The target is an 8-oxo-dGTP diphosphatase from Bacillota, an enzyme that removes an oxidized nucleotide before it can enter DNA. The modelled binding site combines two neighboring leucines on a strand, a helical proline and isoleucine, and several polar and charged residues.

Target sequence: MKQVTAAIIRQDNKVLIAQRAADDECGLLWEFPGGKLEEGETPEECITREIKEELNLDVEVIDIFTTSIYRYNSQDIKFTVFNVRLIGGNLRLNVHNQVKWVDINQLKNYNFMPADIEFVEKLVRDV

The binder is a nanobody with this starting sequence: EVQLVESGGGVVQPGRSLRLSCAASGFTISDDDMHWVRQAPGKGLEWIGNINQNGILDYNPSLKSLVTISRDDSTNTLYLQMNSLRAEDTAIYYCARTSIKKYSGIYEAKMSWGKGTLVTVSS

Co-folded model of the target and the binder:
Amino acid sequence: MKQVTAAIIRQDNKVLIAQRAADDECGLLWEFPGGKLEEGETPEECITREIKEELNLDVEVIDIFTTSIYRYNSQDIKFTVFNVRLIGGNLRLNVHNQVKWVDINQLKNYNFMPADIEFVEKLVRDV
Amino acid sequence: EVQLVESGGGVVQPGRSLRLSCAASGFTISDDDMHWVRQAPGKGLEWIGNINQNGILDYNPSLKSLVTISRDDSTNTLYLQMNSLRAEDTAIYYCARTSIKKYSGIYEAKMSWGKGTLVTVSS
């Protein structure tokens, strides 16, 4: 089963969301940044690596925000979503069209990747 | 069936303005998130901006001062107004639609693209 990690990166009452590149699969949709688990990697190592690679940000894993299994076409994908703390780095967009710091109550204004919709819903409920 | 047809492209002199249109059929344009994207010769796709289901506009920061997106719900048409055109604005301009649908408790994303309209900025 494919495993994917994602990060909830908070600053005050805002979370960081990223717009997928137009030429990417499901381009133009929004997501919480992250990526696929590599062989021999823990989910915590994965999310730290992915955030550095994609955004040039250094994060520290706090805990698990949620886990889910999402059926995508003929495959099940396990998501592990972490609460992380931003500890350094200088933002650089290596793969995304743009990023935004968005108040949780404004997330409904963005079209998210289908798997990420439940993460948005949970963020809204937990306020 | 969903169709997006761009028009209004052509050869235009630098410094001029041009308005592109995207006629939509098979869906109601105000129900979905509508985008403009361009591709300059030899380059990748560049997102220009969008107008979402709630009428909220967002733009690529590098283009924000040069473009305006609007939509006319009565004609089901998306527009891109471009001002002070430069040679680097030469590109194929596409409109695109993103839609989220729920089937059997599962969300699916759908993407629809037009065939594009060529804009050439040349003296």

Each effect below rests on a computer's assessment of a predicted complex, so neither structures nor outcomes are measured. Numbering is sequential along each chain and follows no antibody convention. Every mutation is made in the current lead, the best binder so far.

## Mutant 1

Q: What does E108H do in the binder's CDR3 loop?

A: It brings a predicted gain and becomes the current lead. Glutamate and histidine both only graze target Pro114, and binder Gln53 loses its hydrogen bond to target Asn111. The contacts do not explain the gain.

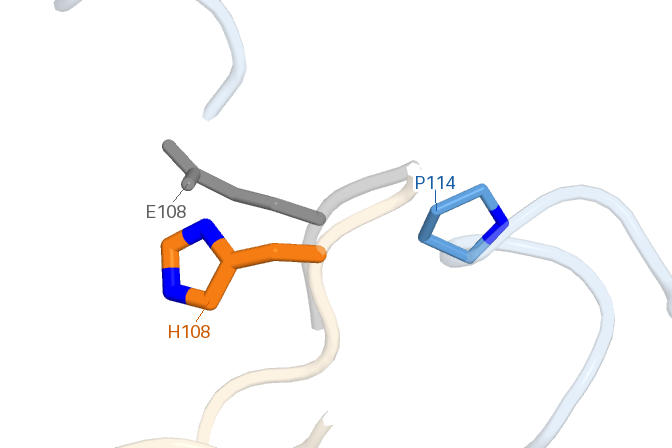
E108H beside target Pro114, with the old side chain gray, the new one orange and the target blue. Dashes in these pictures mark polar contacts in a single prediction; only those that persist from model to model count as bonds in the text.

## Mutant 2

Q: How does M111R, which adds a charge to CDR3, fare?

A: Computed binding drops sharply. Binder Met111 rests against target Gly27 and Leu28, whereas the arginine mutant has no reliable placement. Burying a charge against this nonpolar patch is probably costly.

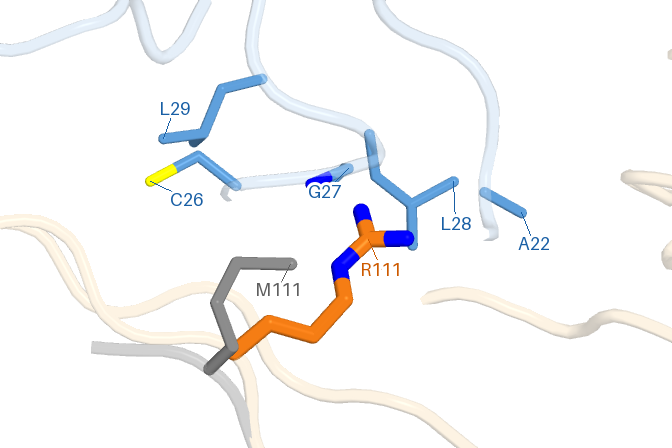
M111R laid onto the earlier pose, with target Ala22, Cys26, Gly27, Leu28 and Leu29.

## Mutant 3

Q: What happens when I106P puts proline into CDR3?

A: The predicted loss is large. Binder Ile106 has no consistent target contact here, yet with proline the whole complex becomes uncertain. Proline restricts the backbone and may distort the loop.

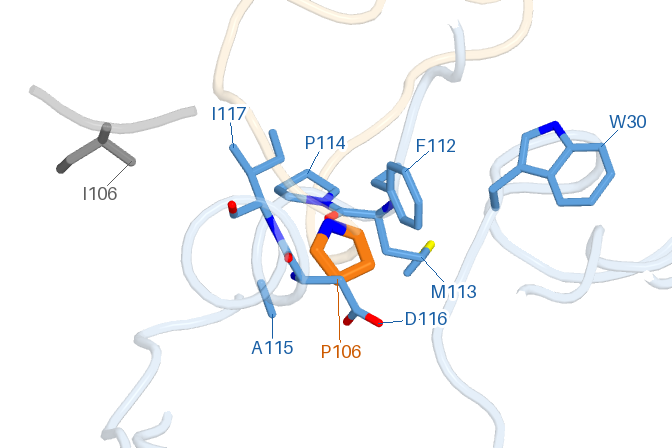
I106P laid onto the earlier pose, with target Trp30 and Phe112 through Ile117.

## Mutant 4

Q: What comes of enlarging a CDR3 side chain with A109I?

A: Computed binding goes down. Binder Ala109 touches only target Pro114, while isoleucine also reaches Cys26, Leu29 and Tyr72. Binder Asp33 and Gln53 replace Thr98 as hydrogen-bond partners of target Asn111, and binder Tyr107 loses its bonds to target Tyr70 and Glu121. The bulk seems to displace neighboring contacts.

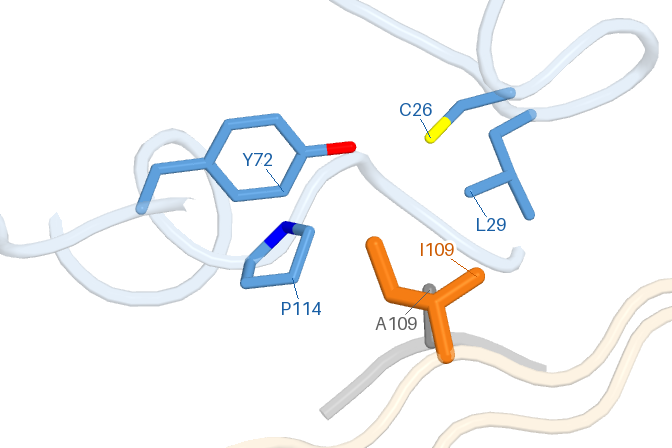
A109I with target Cys26, Leu29, Tyr72 and Pro114.

## Mutant 5

Q: What about a smaller step in size, A109V?

A: It gives a predicted loss. Valine adds target Cys26 and Leu29 to the Pro114 contact. Target Asn111 again gains bonds to binder Asp33 and Gln53 but parts from binder Thr98 and Ile100, and Thr98 also leaves target Leu28. Both branched replacements suggest that room is limited.

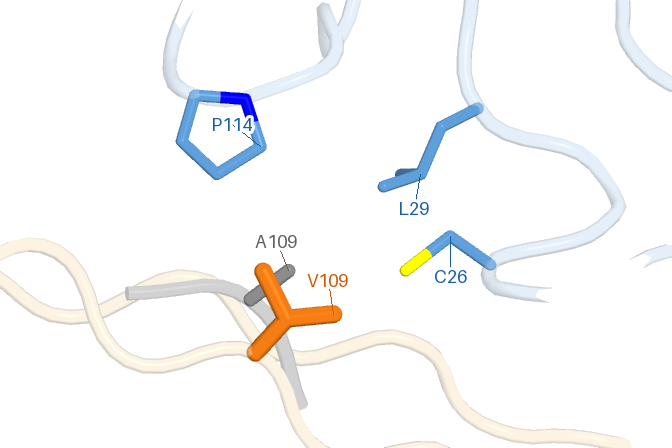
A109V with target Cys26, Leu29 and Pro114.

## Mutant 6

Q: D58E lengthens a CDR2 side chain and keeps its charge. What follows?

A: Computed binding falls. Binder Asp58 hydrogen-bonds to target Gln98 and forms a salt bridge with target Lys100. Glutamate keeps the bridge but bonds to target Tyr110 in place of Gln98, while binder Tyr107 loses its backbone bond to target Tyr70. Reach appears to matter even with charge preserved.

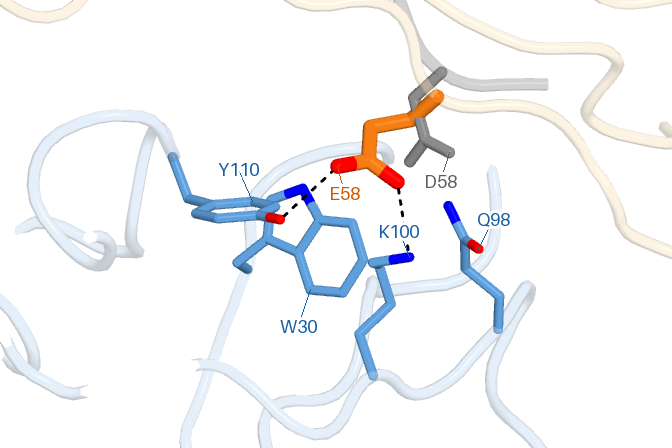
D58E with target Trp30, Gln98, Lys100 and Tyr110.

## Mutant 7

Q: What is the effect of Y107P in CDR3?

A: A large predicted loss results. Binder Tyr107 lies against target Pro114 and Ile117, hydrogen-bonds to target Glu121, and bonds through its backbone to target Tyr70. Proline lacks the aromatic ring, hydroxyl and backbone NH, which plausibly explains why no dependable pose emerges.

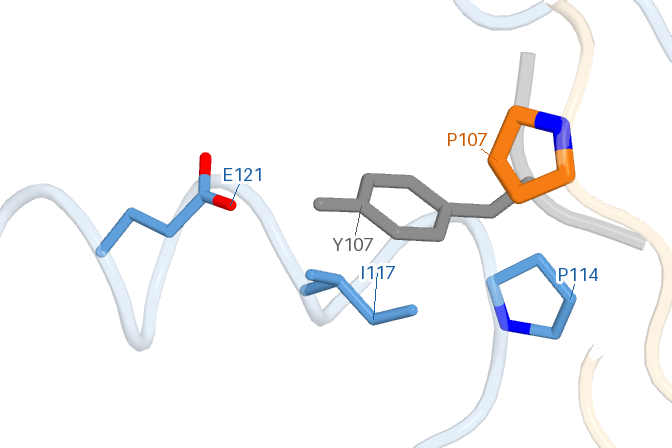
Y107P laid onto the earlier pose, with target Pro114, Ile117 and Glu121.

## Mutant 8

Q: How does the polar mutation I56Q play out in CDR2?

A: Computed binding goes far down. Binder Ile56 sits against target Asn109, and with glutamine the docking becomes uncertain. Although asparagine is polar, this contact may depend on isoleucine's shape and nonpolar surface.

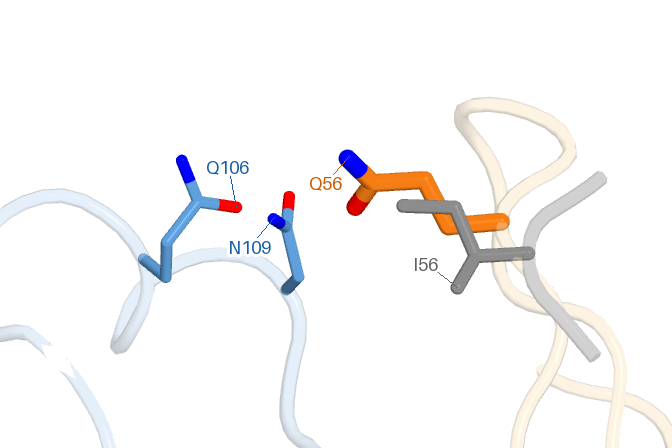
I56Q with target Gln106 and Asn109.

## Mutant 9

Q: What does the same exchange do in CDR3, as I100Q?

A: It causes a steep predicted loss. Binder Ile100 contacts target Leu29 and Asn111, while the mutant cannot be placed with confidence. An amide may shed water here without finding a compensating partner.

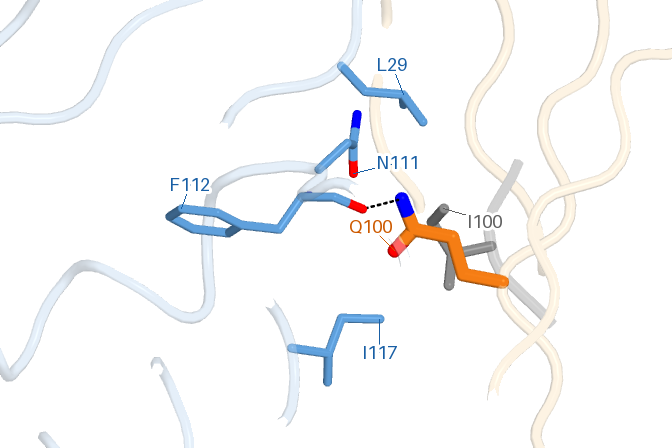
I100Q with target Leu29, Asn111, Phe112 and Ile117.

## Mutant 10

Q: I56T keeps isoleucine's branching in a smaller, polar residue. How does it fare?

A: Computed binding plunges. No trustworthy pose remains to show whether the CDR2 contact with target Asn109 survives. Together with I56Q, this suggests a need for hydrophobic bulk.

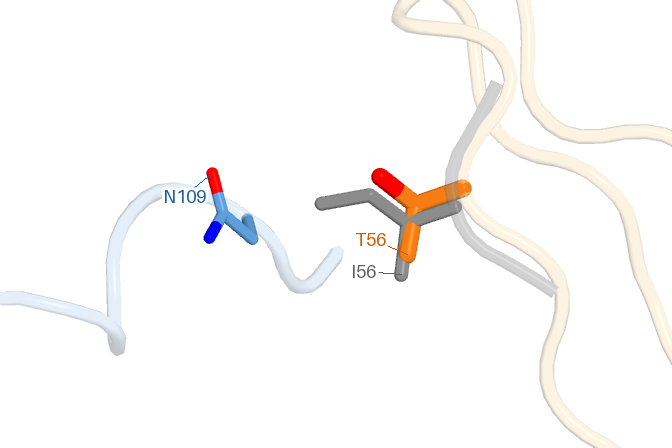
I56T with target Asn109.

## Mutant 11

Q: What happens when D58S removes a CDR2 charge?

A: The outcome is a predicted loss. Serine hydrogen-bonds to target Lys100 but gives up the salt bridge and the bond to target Gln98. Binder Ile56, Ile100 and Tyr107 also lose contacts with target Asn109, Leu29 and Tyr70, respectively. Aspartate apparently offers a suitable combination of length and charge.

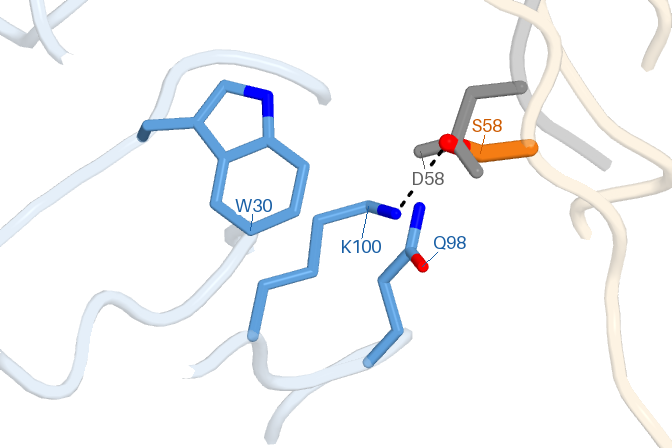
D58S with target Trp30, Gln98 and Lys100.

## Mutant 12

Q: What results from removing a CDR3 side chain with S99G?

A: Computed binding declines steeply. Binder Ser99 makes no lasting contact with the target, so contacts cannot explain the mutant's uncertain placement. Glycine may make the loop too flexible.

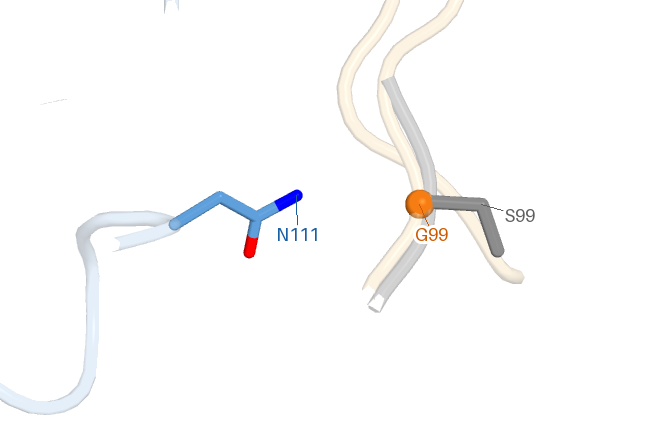
S99G laid onto the earlier pose, with target Asn111.

## Mutant 13

Q: T98I trades a CDR3 hydroxyl for more hydrocarbon. Which way does the prediction move?

A: Computed binding goes up, and T98I joins E108H in the current lead. Like threonine, isoleucine touches target Leu28 and Leu29, and its nonpolar surface probably suits them better. Threonine's hydrogen bond to target Asn111 disappears, but binder Asp33 and Gln53 supply new ones. The gain comes even though binder Ile100 leaves target Leu29 and binder Trp113 leaves target Leu28.

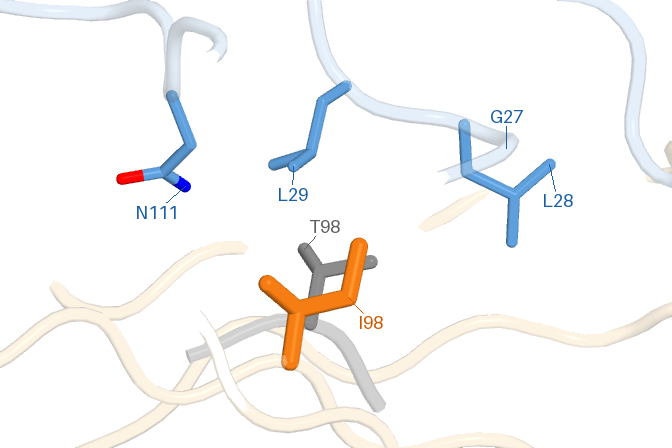
T98I with target Gly27, Leu28, Leu29 and Asn111.

## Mutant 14

Q: What does trimming that residue by one carbon, I98V, do?

A: It produces a predicted loss. Valine still meets target Leu29 but no longer reaches Leu28. Binder Trp113 regains contact with that leucine, apparently without making up for the shorter side chain.

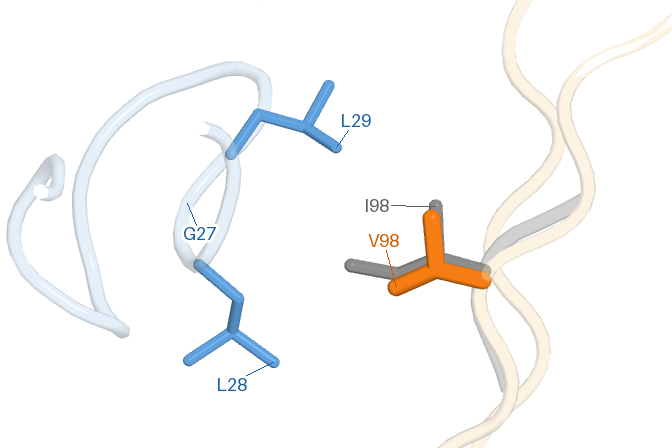
I98V with target Gly27, Leu28 and Leu29.

## Mutant 15

Q: How does H108V in CDR3 compare with the current lead?

A: Computed binding is essentially unchanged, so histidine stays. Both residues merely brush target Pro114, and renewed contact between binder Trp113 and target Leu28 brings no evident benefit.

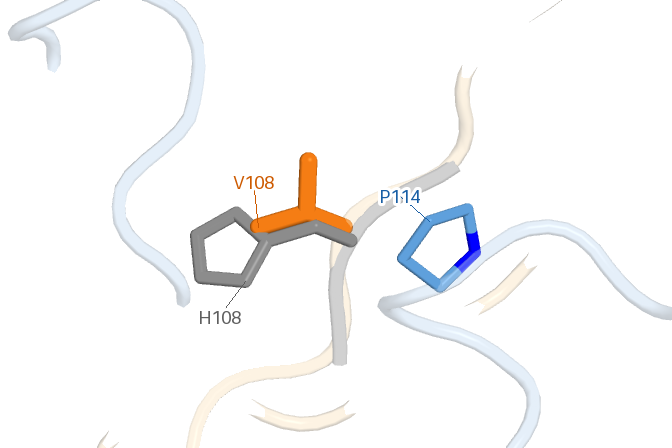
H108V with target Pro114.

## Mutant 16

Q: What happens when I106Q places an amide in CDR3?

A: A predicted gain follows, and the current lead takes on I106Q. By this stage binder Ile106 leans on target Tyr70. Glutamine preserves that contact and adds a hydrogen bond to the backbone of target Arg71, the likely source of the gain.

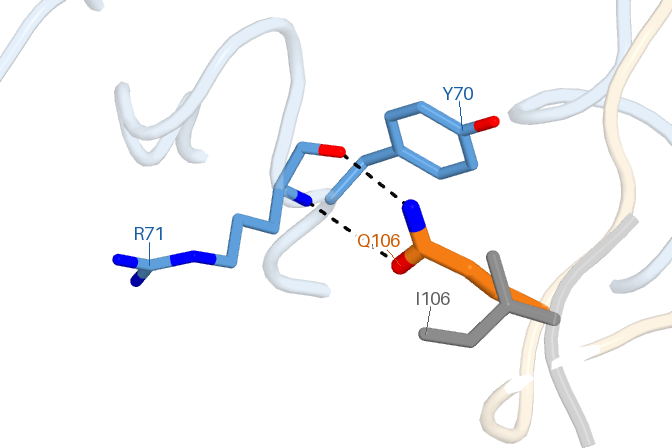
I106Q with target Tyr70 and Arg71.

## Mutant 17

Q: How does an aromatic ring fare there, in Q106Y?

A: Computed binding goes down. Tyrosine lies against target Tyr70 and Arg71 but lacks glutamine's bond to the backbone. The added packing seems a poor substitute.

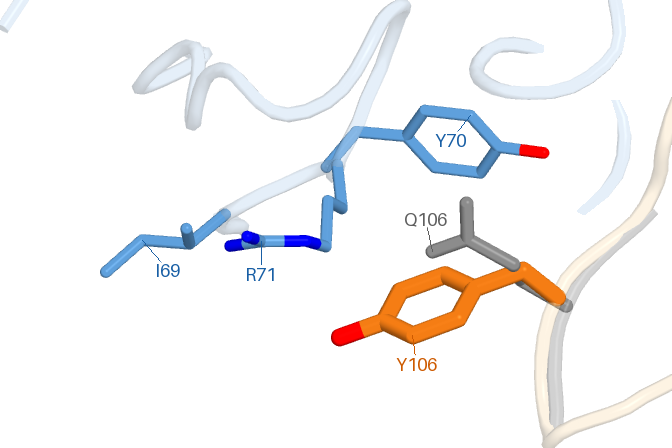
Q106Y with target Ile69, Tyr70 and Arg71.

## Mutant 18

Q: What about Q106F, a ring without the hydroxyl?

A: The prediction is a loss. Phenylalanine retains only the contact with target Tyr70. Like isoleucine and tyrosine, it makes no hydrogen bond to target Arg71, which supports that bond as glutamine's advantage.

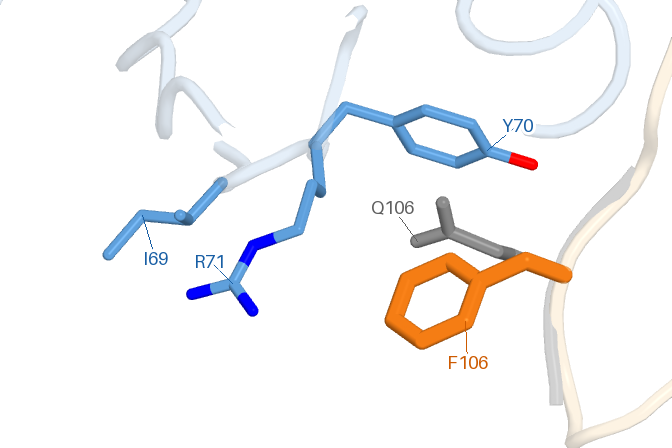
Q106F with target Ile69, Tyr70 and Arg71.

## What the predictions favor

The best design combines T98I/I106Q/E108H, with a confidently modelled interface and a large predicted gain over the start.

Final sequence: EVQLVESGGGVVQPGRSLRLSCAASGFTISDDDMHWVRQAPGKGLEWIGNINQNGILDYNPSLKSLVTISRDDSTNTLYLQMNSLRAEDTAIYYCARISIKKYSGQYHAKMSWGKGTLVTVSS

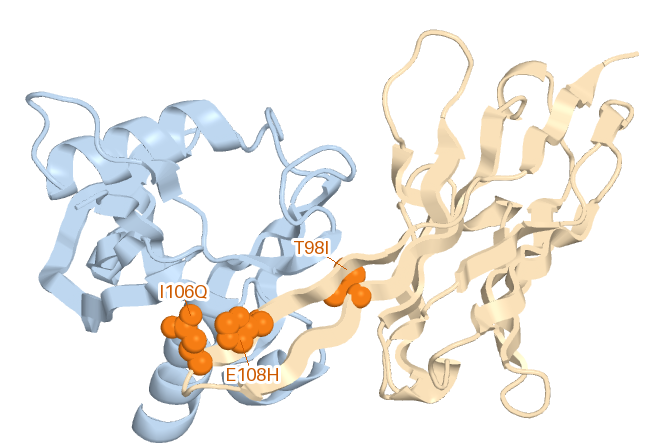
The final complex, with the target pale blue, the binder pale orange and the T98I/I106Q/E108H side chains as orange spheres.

The predictions favor a largely nonpolar cover for target Leu28, supplied by binder His35, Val37, Trp47, Ile98 and Met111, with Ile98 long enough to span target Leu29 as well. Target Pro114 is met by the binder's aromatic Tyr107 and small Ala109. At binder positions 56 and 100, isoleucine is preferred to the polar replacements tried.

The favored polar side chains are those whose reach matches a partner: binder Asp58 for target Gln98 and Lys100, and binder Gln106 for the backbone of target Arg71. Binder Asp33 and Gln53 bond to target Asn111, and binder Asn52 to the backbone of target Asn109, though no mutant tests these three directly. Binder position 108 does about equally well with histidine or valine.

In the binder, the predictions argue against arginine at 111, branched bulk at 109, a longer or uncharged residue at 58, and aromatic rings at 106. They also disfavor proline at 106 or 107 and glycine at 99, which suggests preserving the shape of CDR3 even where a residue makes little contact with the target.